# Designing a minibinder against Peptidase M15

A loop tryptophan marks this site on Peptidase M15, where a 94-residue minibinder surrounds its ring with several side chains. Nothing here was measured in an experiment: all structures and binding effects are computational predictions.

Target sequence: MAVKTYSLAKDGNKKLSEHFRVKEFACRDGSDIVLIDTKLIDILEKIRVYYGLPVKITSGYRTVSYNKSVGGASASYHIKGMAADIVVTGKTPRDMCLRGINLGIKGVGIYTWGIHVDTRTVPKLWYQVKSGASYIYVPMLANIPAGLFNNTL

Starting binder: QSLADYSEREQLRIWLEMFRFARRLERANPAEQRRIIREIREFMRRNFGDVDDPPDDGDGYSSAENRRYREEYGADEADDDADERELEELLRRQ

Predicted structure:
């Protein structure tokens, strides 16, 4: 399992797996370089198969400058090609979080509209929730044992 | 205290409480959110012991980006109610 480098121009339509192509993970600033961790694709396929519904990648790889422009963390796994933000139509962020964690995902962020998943090794869960006109982080469960989420279903 | 020390029923209860906290935070004003965050920290300490705050490697979006995505993809209240009922049902079956 490794992070691989692709070219959006050359490889954009290349299949990474049954349901995912390189271009879905390209940085939204239009950069040609795309970093993708093969472990991330494996996780996303499990989610896709579980739901039997399309998984929309709203953000995959991010350049450092793009990550800063959208308010991402300075040590974001998106910069490493190890994260994706996702939506599944008709599924709540909380349902996607629970299923993702039960499928073995270690890094999960919950938004009011979707979730973040990444291939970090130490479990981490957080929420980003509305506070008036702003959104704030709620750091939660930083040391949650993996077993909590693997057994909830 | 490790989660492995909890029964499946207690693990489900903890998960349900986490969902309830998140829903409360989403509806709360800033003063209420500060109080709820304190409640969450106390809940975590009671159930897991010395739980540290997450480091800055959490990820997110600016408020402007969050508003844009919420307008496009946001879940409604009925979906959140259904999620909570599902967890309550699973807990009841234990």
């Amino acid at each position: 399992m490794a992070v691989k480098t692709y070219s959006l121009a050359k490889d954009g339509n290349k299949k990474l797996s049954e349901h995912f192509r390189v271009k879905e993970f390209a940085c939204r600033d239009g950069s040609d370089i795309v970093l993708i961790d093969t472990k991330l694709i494996d996780i996303l396929e499990k989610i896709r198969v579980y739901y039997g519904l399309p998984v929309k990648i709203t953000s995959g790889y991010r350049t450092v400058s793009y990550n800063k422009s959208v308010g991402g963390a300075s040590a974001s796994y998106h910069i490493k090609g190890m994260a994706a933000d996702i939506v599944v139509t008709g599924k709540t962020p909380r349902d996607m979080c629970l299923r993702g964690i039960n499928l073995g995902i270690k890094g999960v962020g919950i938004y009011t509209w979707g979730i973040h998943v990444d291939t970090r090794t130490v479990p981490k869960l957080w929420y980003q929730v509305k506070s008036g006109a702003s959104y704030i982080y709620v750091p939660m469960l930083a040391n949650i044992p993996a077993g909590l989420f693997n057994n909830t279903l | 205290q490790s989660l492995a020390d909890y029964s499946e029923r207690e693990q489900l209860r903890i998960w349900l409480e986490m969902f309830r906290f998140a829903r409360r935070l989403e509806r709360a004003n800033p003063a209420e959110q500060r109080r709820i965050i304190r409640e969450i920290r106390e809940f975590m300490r009671r159930n897991f012991g010395d739980v540290d705050d997450p480091p800055d490697d959490g990820d997110g979006y600016s408020s402007a980006e969050n508003r844009r995505y919420r307008e496009e993809y946001g879940a409604d209240e009925a979906d959140d109610d259904a999620d909570e009922r599902e967890l309550e049902e699973l807990l009841r079956r234990q």

Each mutant is made from the current lead, initially the starting binder, and compared with it. Mutated residues belong to the binder, and the partners they touch belong to the target.

## 1. D57N and Y61L

What do D57N and Y61L do together? Loop residue Asp57 forms salt bridges with Arg120 and Lys124, while Tyr61 hydrogen-bonds to Arg62 and Asp85 and rests against Val70, Tyr111 and Trp113.

The mutant ranks far higher and becomes the current lead. Asn57 only grazes Lys124, and Leu61 keeps the three nonpolar partners without tyrosine's side-chain hydrogen bonds. A compact hydrophobe may suit this spot, though either mutation could be responsible.

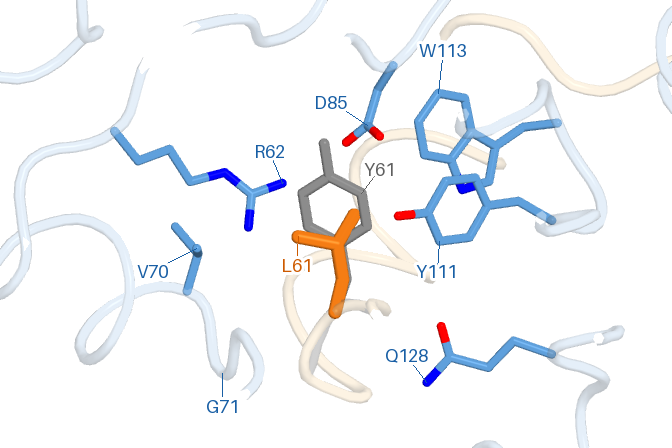
Y61L is shown with Arg62, Val70, Asp85, Tyr111 and Trp113, with the old side chain gray, the new one orange and target residues blue. In every panel, a dashed line is a polar contact in that particular model; the text follows the consensus of the predictions, so the two can differ.

## 2. F48Y and R67M

How does the binder fare with F48Y and R67M? Phe48 in helix 2 leans on Leu141, and Arg67 in helix 3 hydrogen-bonds to the Ala133 backbone.

The pair is predicted to be very damaging. Tyr48 still meets Leu141, but Met67 merely brushes Tyr135. Losing arginine's hydrogen bond may hurt, as may adding a hydroxyl near a nonpolar partner.

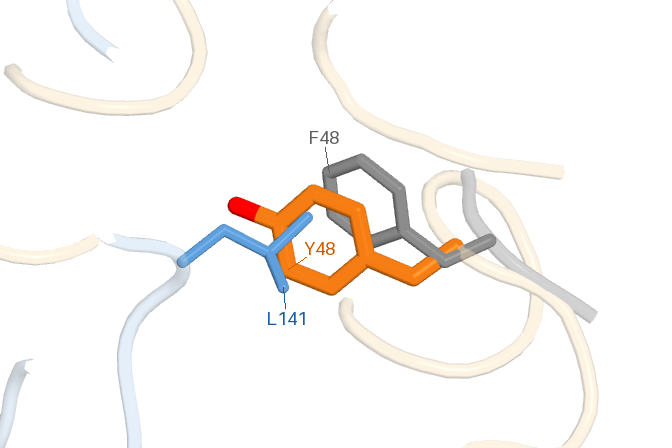
F48Y appears beside Leu141, with the old binder laid onto the new pose.

## 3. D83P

What follows from D83P in helix 4? Asp83 hydrogen-bonds to Thr92 and lies near the like-charged Asp95.

This mutant is far superior by the score and takes over as the current lead. Pro83 nestles against Arg94 and Asp95. Relief of charge repulsion, perhaps with a stiffer backbone, probably outweighs the lost hydrogen bond.

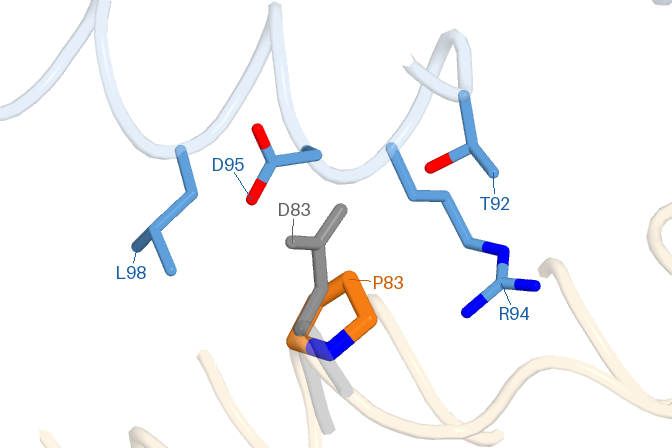
D83P is drawn with Thr92, Arg94, Asp95 and Leu98, the old binder overlaid on the new pose.

## 4. F19L and I40E

What is the effect of F19L with I40E? Phe19 in helix 1 covers Arg94, Cys97 and Leu98, and Ile40 in helix 2 touches Met140.

The mutant ranks far lower. The pose shifts, Leu19 retains only Arg94, and Glu40 leaves Met140 and scarcely reaches Asn143. Both mutations plausibly weaken hydrophobic packing, one through smaller size and one through charge.

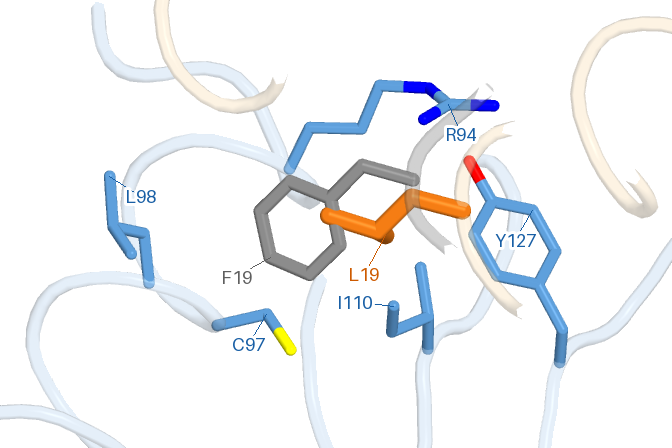
F19L is shown with Arg94, Cys97, Leu98, Ile110 and Tyr127.

## 5. N57S and R70P

How do N57S and R70P affect the complex? In the current lead, Asn57 hydrogen-bonds to Lys124 and, through its backbone, to Arg120. Arg70 in helix 3 bonds to the Thr112 backbone.

They are predicted to destabilize it greatly. In a shifted pose, Ser57 hardly touches Lys124 and Pro70 has no lasting partner. Proline inside a helix is a likely culprit, but serine may contribute.

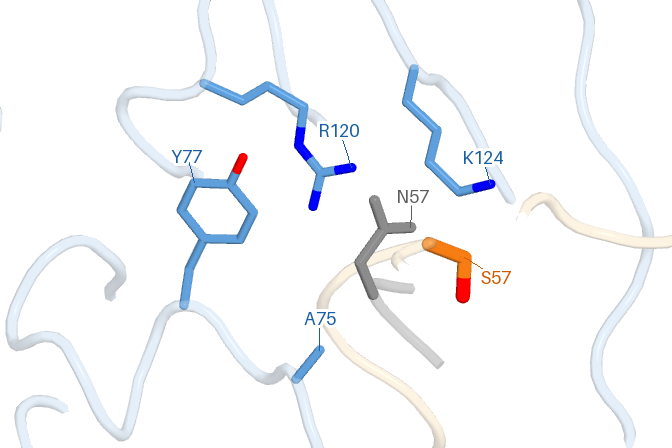
N57S is drawn with Ala75, Tyr77, Arg120 and Lys124.

## 6. M18A and R70H

What comes of combining M18A and R70H? Met18 in helix 1 lies against Met140 and Leu141, and Arg70 contacts Thr112.

The pair is predicted to be tolerated, ranking about level, so the current lead stays. Ala18 still touches Leu141, and His70 hydrogen-bonds to Thr112. Neither long side chain seems essential, unless opposing effects cancel.

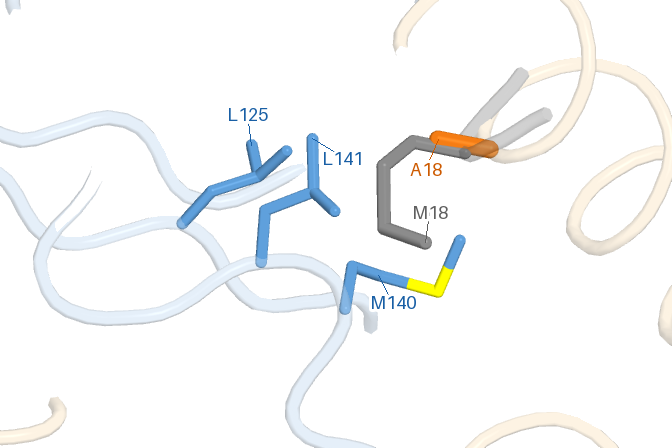
M18A appears with Leu125, Met140 and Leu141.

## 7. M18F and G74L

What about M18F with G74L? Met18 meets Met140 and Leu141, while loop residue Gly74 skims Thr112 and Trp113.

The mutant is inferior by the score. Phe18 reaches Ile110, Leu125, Tyr127 and Met140, but the pose moves and Leu74 finds no stable contact. The ring may displace helix 1, or the loop may need glycine's flexibility.

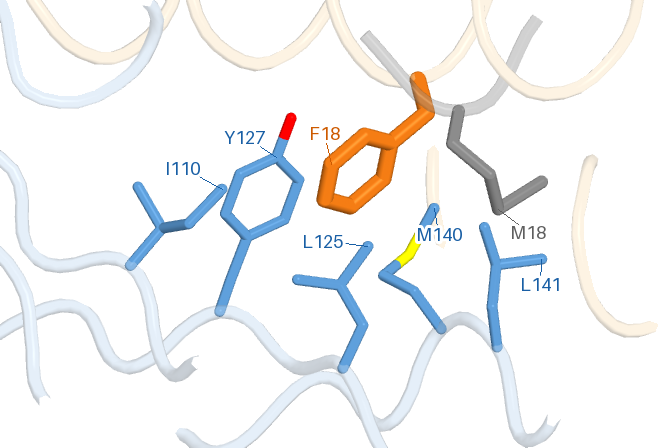
M18F is shown with Ile110, Leu125, Tyr127, Met140 and Leu141.

## 8. L61H

What does L61H do alone? Leu61 sits against Val70, Tyr111 and Trp113, and its backbone bonds to Gln128.

It ranks lower. His61 gains a hydrogen bond to Asp85 but loses Val70 and Gln128. Tyrosine also bonded to Asp85, which suggests that leucine's nonpolar fit is worth more than this polar contact.

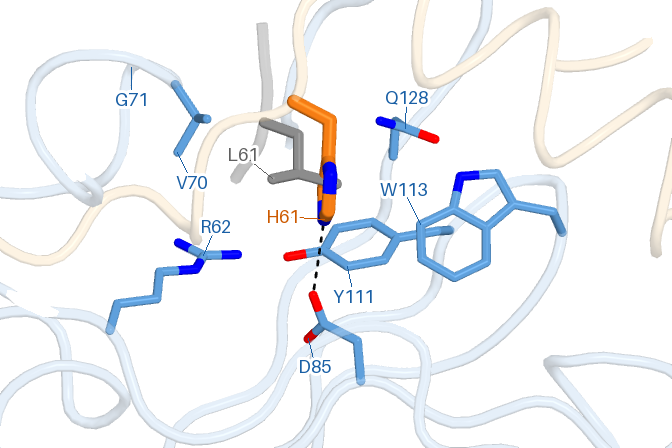
L61H is drawn with Val70, Asp85, Tyr111, Trp113 and Gln128.

## 9. M18A and D80Q

How does M18A perform alongside D80Q? Met18 touches Met140 and Leu141. Loop residue Asp80 hydrogen-bonds to Thr92 and, through its backbone, to Arg94.

The combination is predicted to be advantageous and becomes the current lead. Ala18 contacts Met140 and makes a backbone hydrogen bond to Tyr127, and the binder's Phe21 and Phe43 also reach Met140. Gln80 keeps only the bond to Arg94. Alanine may allow closer packing, but it brought no gain with R70H, so the credit cannot be assigned.

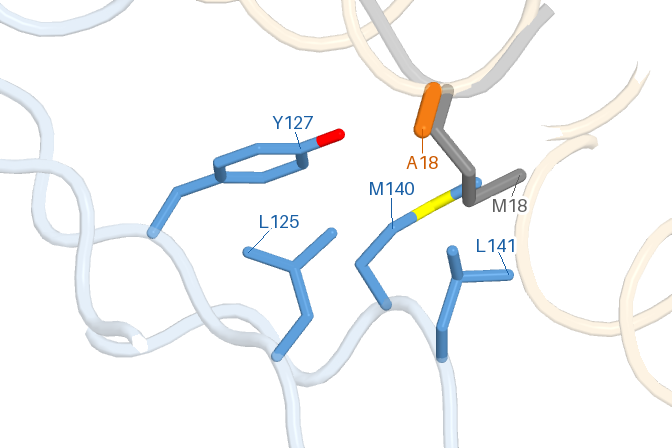
M18A is shown with Leu125, Tyr127, Met140 and Leu141.

## 10. F21L

What happens with F21L in helix 1? Phe21 rests on Met140.

The mutation is predicted to destabilize the complex. Leu21 makes no persistent target contact, and the binder's Ala18 and Leu25 both lose Tyr127. The aromatic ring probably supplies the reach needed to seat this helix.

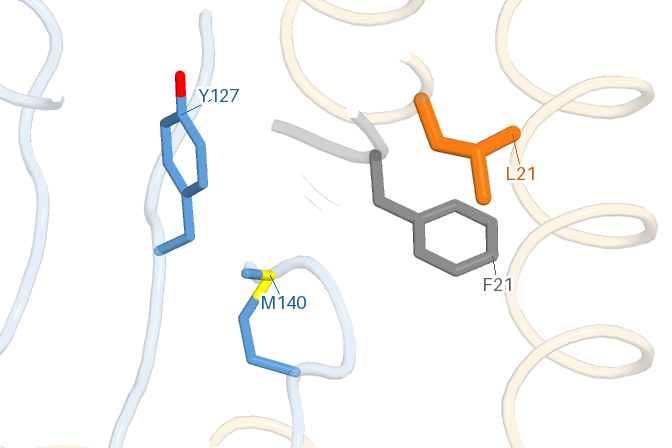
F21L appears with Tyr127 and Met140.

## 11. L61N and A75S

Where do L61N and A75S leave the design? Leu61 contacts Val70, Trp113 and Gln128, and loop residue Ala75 touches Gly90.

The mutant is far inferior by the score. The binder repositions, Asn61 only grazes Trp113, and Ser75 has no steady partner. This fits a nonpolar preference at position 61, although A75S may share the blame.

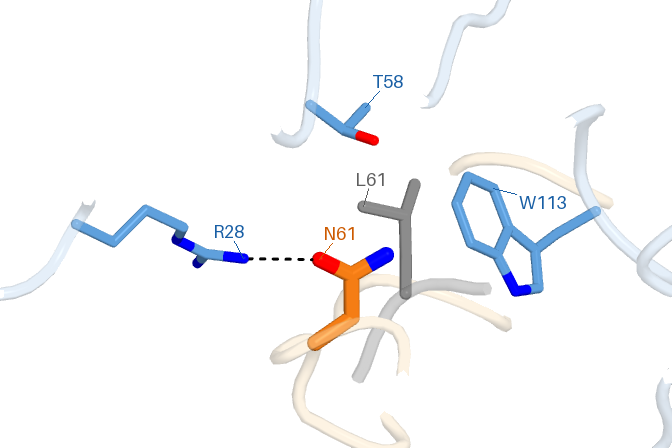
L61N is drawn with Arg28, Thr58 and Trp113, the old binder laid onto the new pose.

## 12. Q11L and N57E

What results from Q11L plus N57E? Gln11 in helix 1 touches Leu148, and Asn57 bonds to Arg120 and Lys124.

The pair ranks far lower. As the pose changes, Leu11 meets Asn143 and Pro145, and Glu57 moves to Ser76, His116 and Trp126, the partners of the binder's Asp59 in the current lead. The longer acidic side chain may pull the loop out of register, though Q11L could also drive the shift.

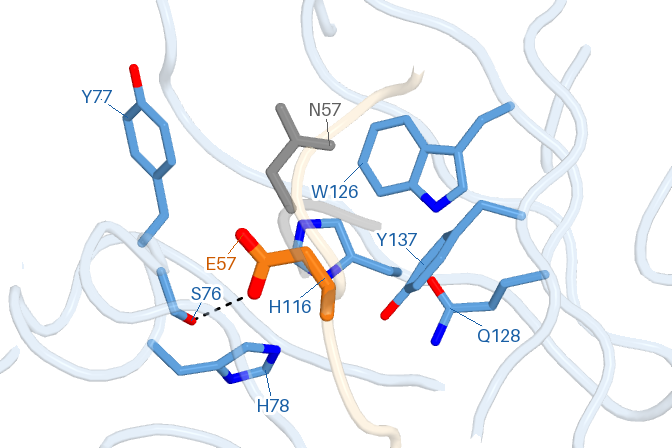
N57E is shown with Ser76, His116, Trp126 and Tyr137, the old binder overlaid on the new pose.

## 13. N57T

How does N57T compare? Asn57 bonds to Lys124 and, by its backbone, to Arg120.

The score is essentially unchanged, and the current lead is kept. Thr57 preserves both bonds, so another compact, neutral polar side chain apparently serves as well.

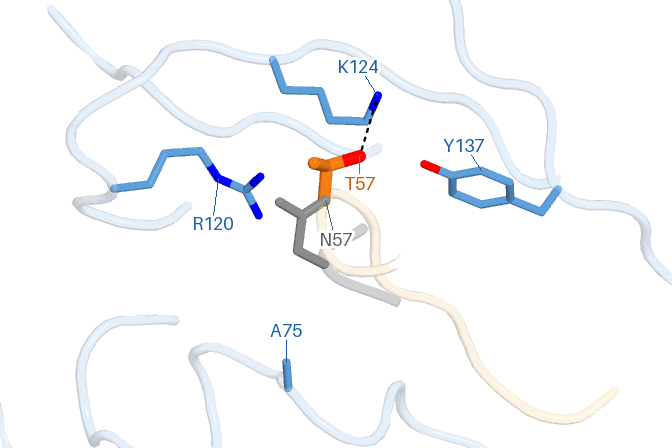
N57T appears with Ala75, Arg120, Lys124 and Tyr137.

## 14. D59E

What does D59E change? Loop residue Asp59 forms a salt bridge with Arg62, hydrogen-bonds to Ser76 and lies against His116 and Trp126.

The mutant ranks about the same and is not carried forward. Glu59 keeps Ser76, His116 and Trp126 and bonds to the Tyr77 backbone, but loses Arg62 and approaches the like-charged Asp118. These gains and losses may roughly balance.

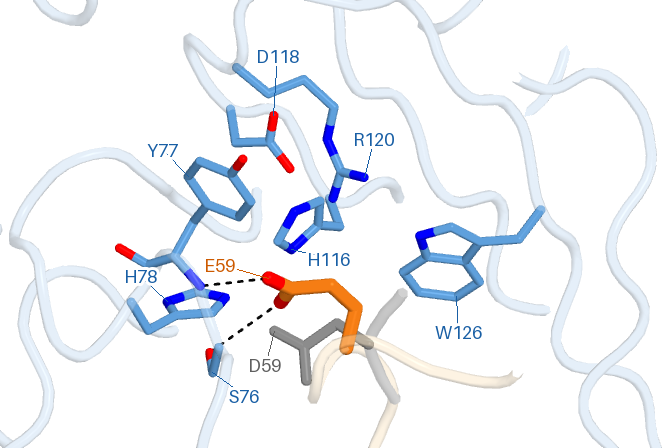
D59E is drawn with Ser76, Tyr77, His116, Asp118 and Trp126.

## 15. E84Q and E86M

How do E84Q and E86M in helix 4 fare? Glu84 forms a salt bridge with Arg94. Glu86 forms another with Arg99, touches Leu98 and sits near Asp95.

Together they are predicted to be severely damaging. Gln84 loses steady contact, and Met86 just brushes Leu98 and Arg99. Losing the salt bridges likely costs more than escaping Asp95 saves.

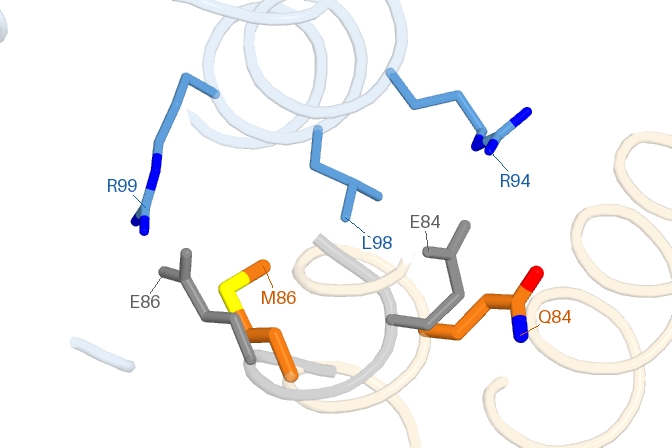
E84Q and E86M are shown with Arg94, Leu98 and Arg99.

## What this target wants

The best design is mutant 9, carrying M18A, D57N, Y61L, D80Q and D83P. It ranks far higher than the start, and its interface is predicted with confidence.

Final binder: QSLADYSEREQLRIWLEAFRFARRLERANPAEQRRIIREIREFMRRNFGDVDDPPDNGDGLSSAENRRYREEYGADEADQDAPERELEELLRRQ

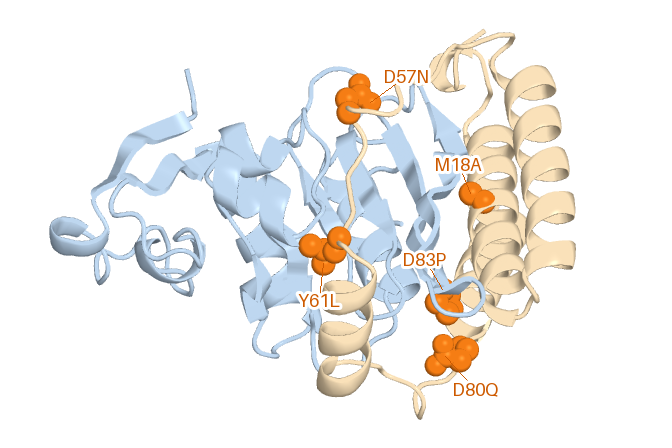
The final complex shows the target in pale blue, the binder in pale orange and side chains that differ from the start as orange spheres.

The predictions favor a hydrophobic face on the binder's first two helices. Phe21 against the target's Met140 has direct support, while paired mutations suggest keeping Phe19 and Ile40 and allow a small residue at 18. The binder's Trp15, never mutated, also packs extensively.

In the binder's long loop, they favor leucine at 61 against the target's Val70 and Trp113, asparagine or threonine at 57 beside Lys124, and either acid at 59 near Ser76 and His116. In helix 4, they favor proline over aspartate at 83, next to the target's Asp95, and probably glutamates at 84 and 86 facing Arg94 and Arg99.

They argue against histidine at 61 and leucine at 21. Less certainly, since these came in pairs, they discourage asparagine at 61, charge at 40, serine or glutamate at 57, and proline within helix 3.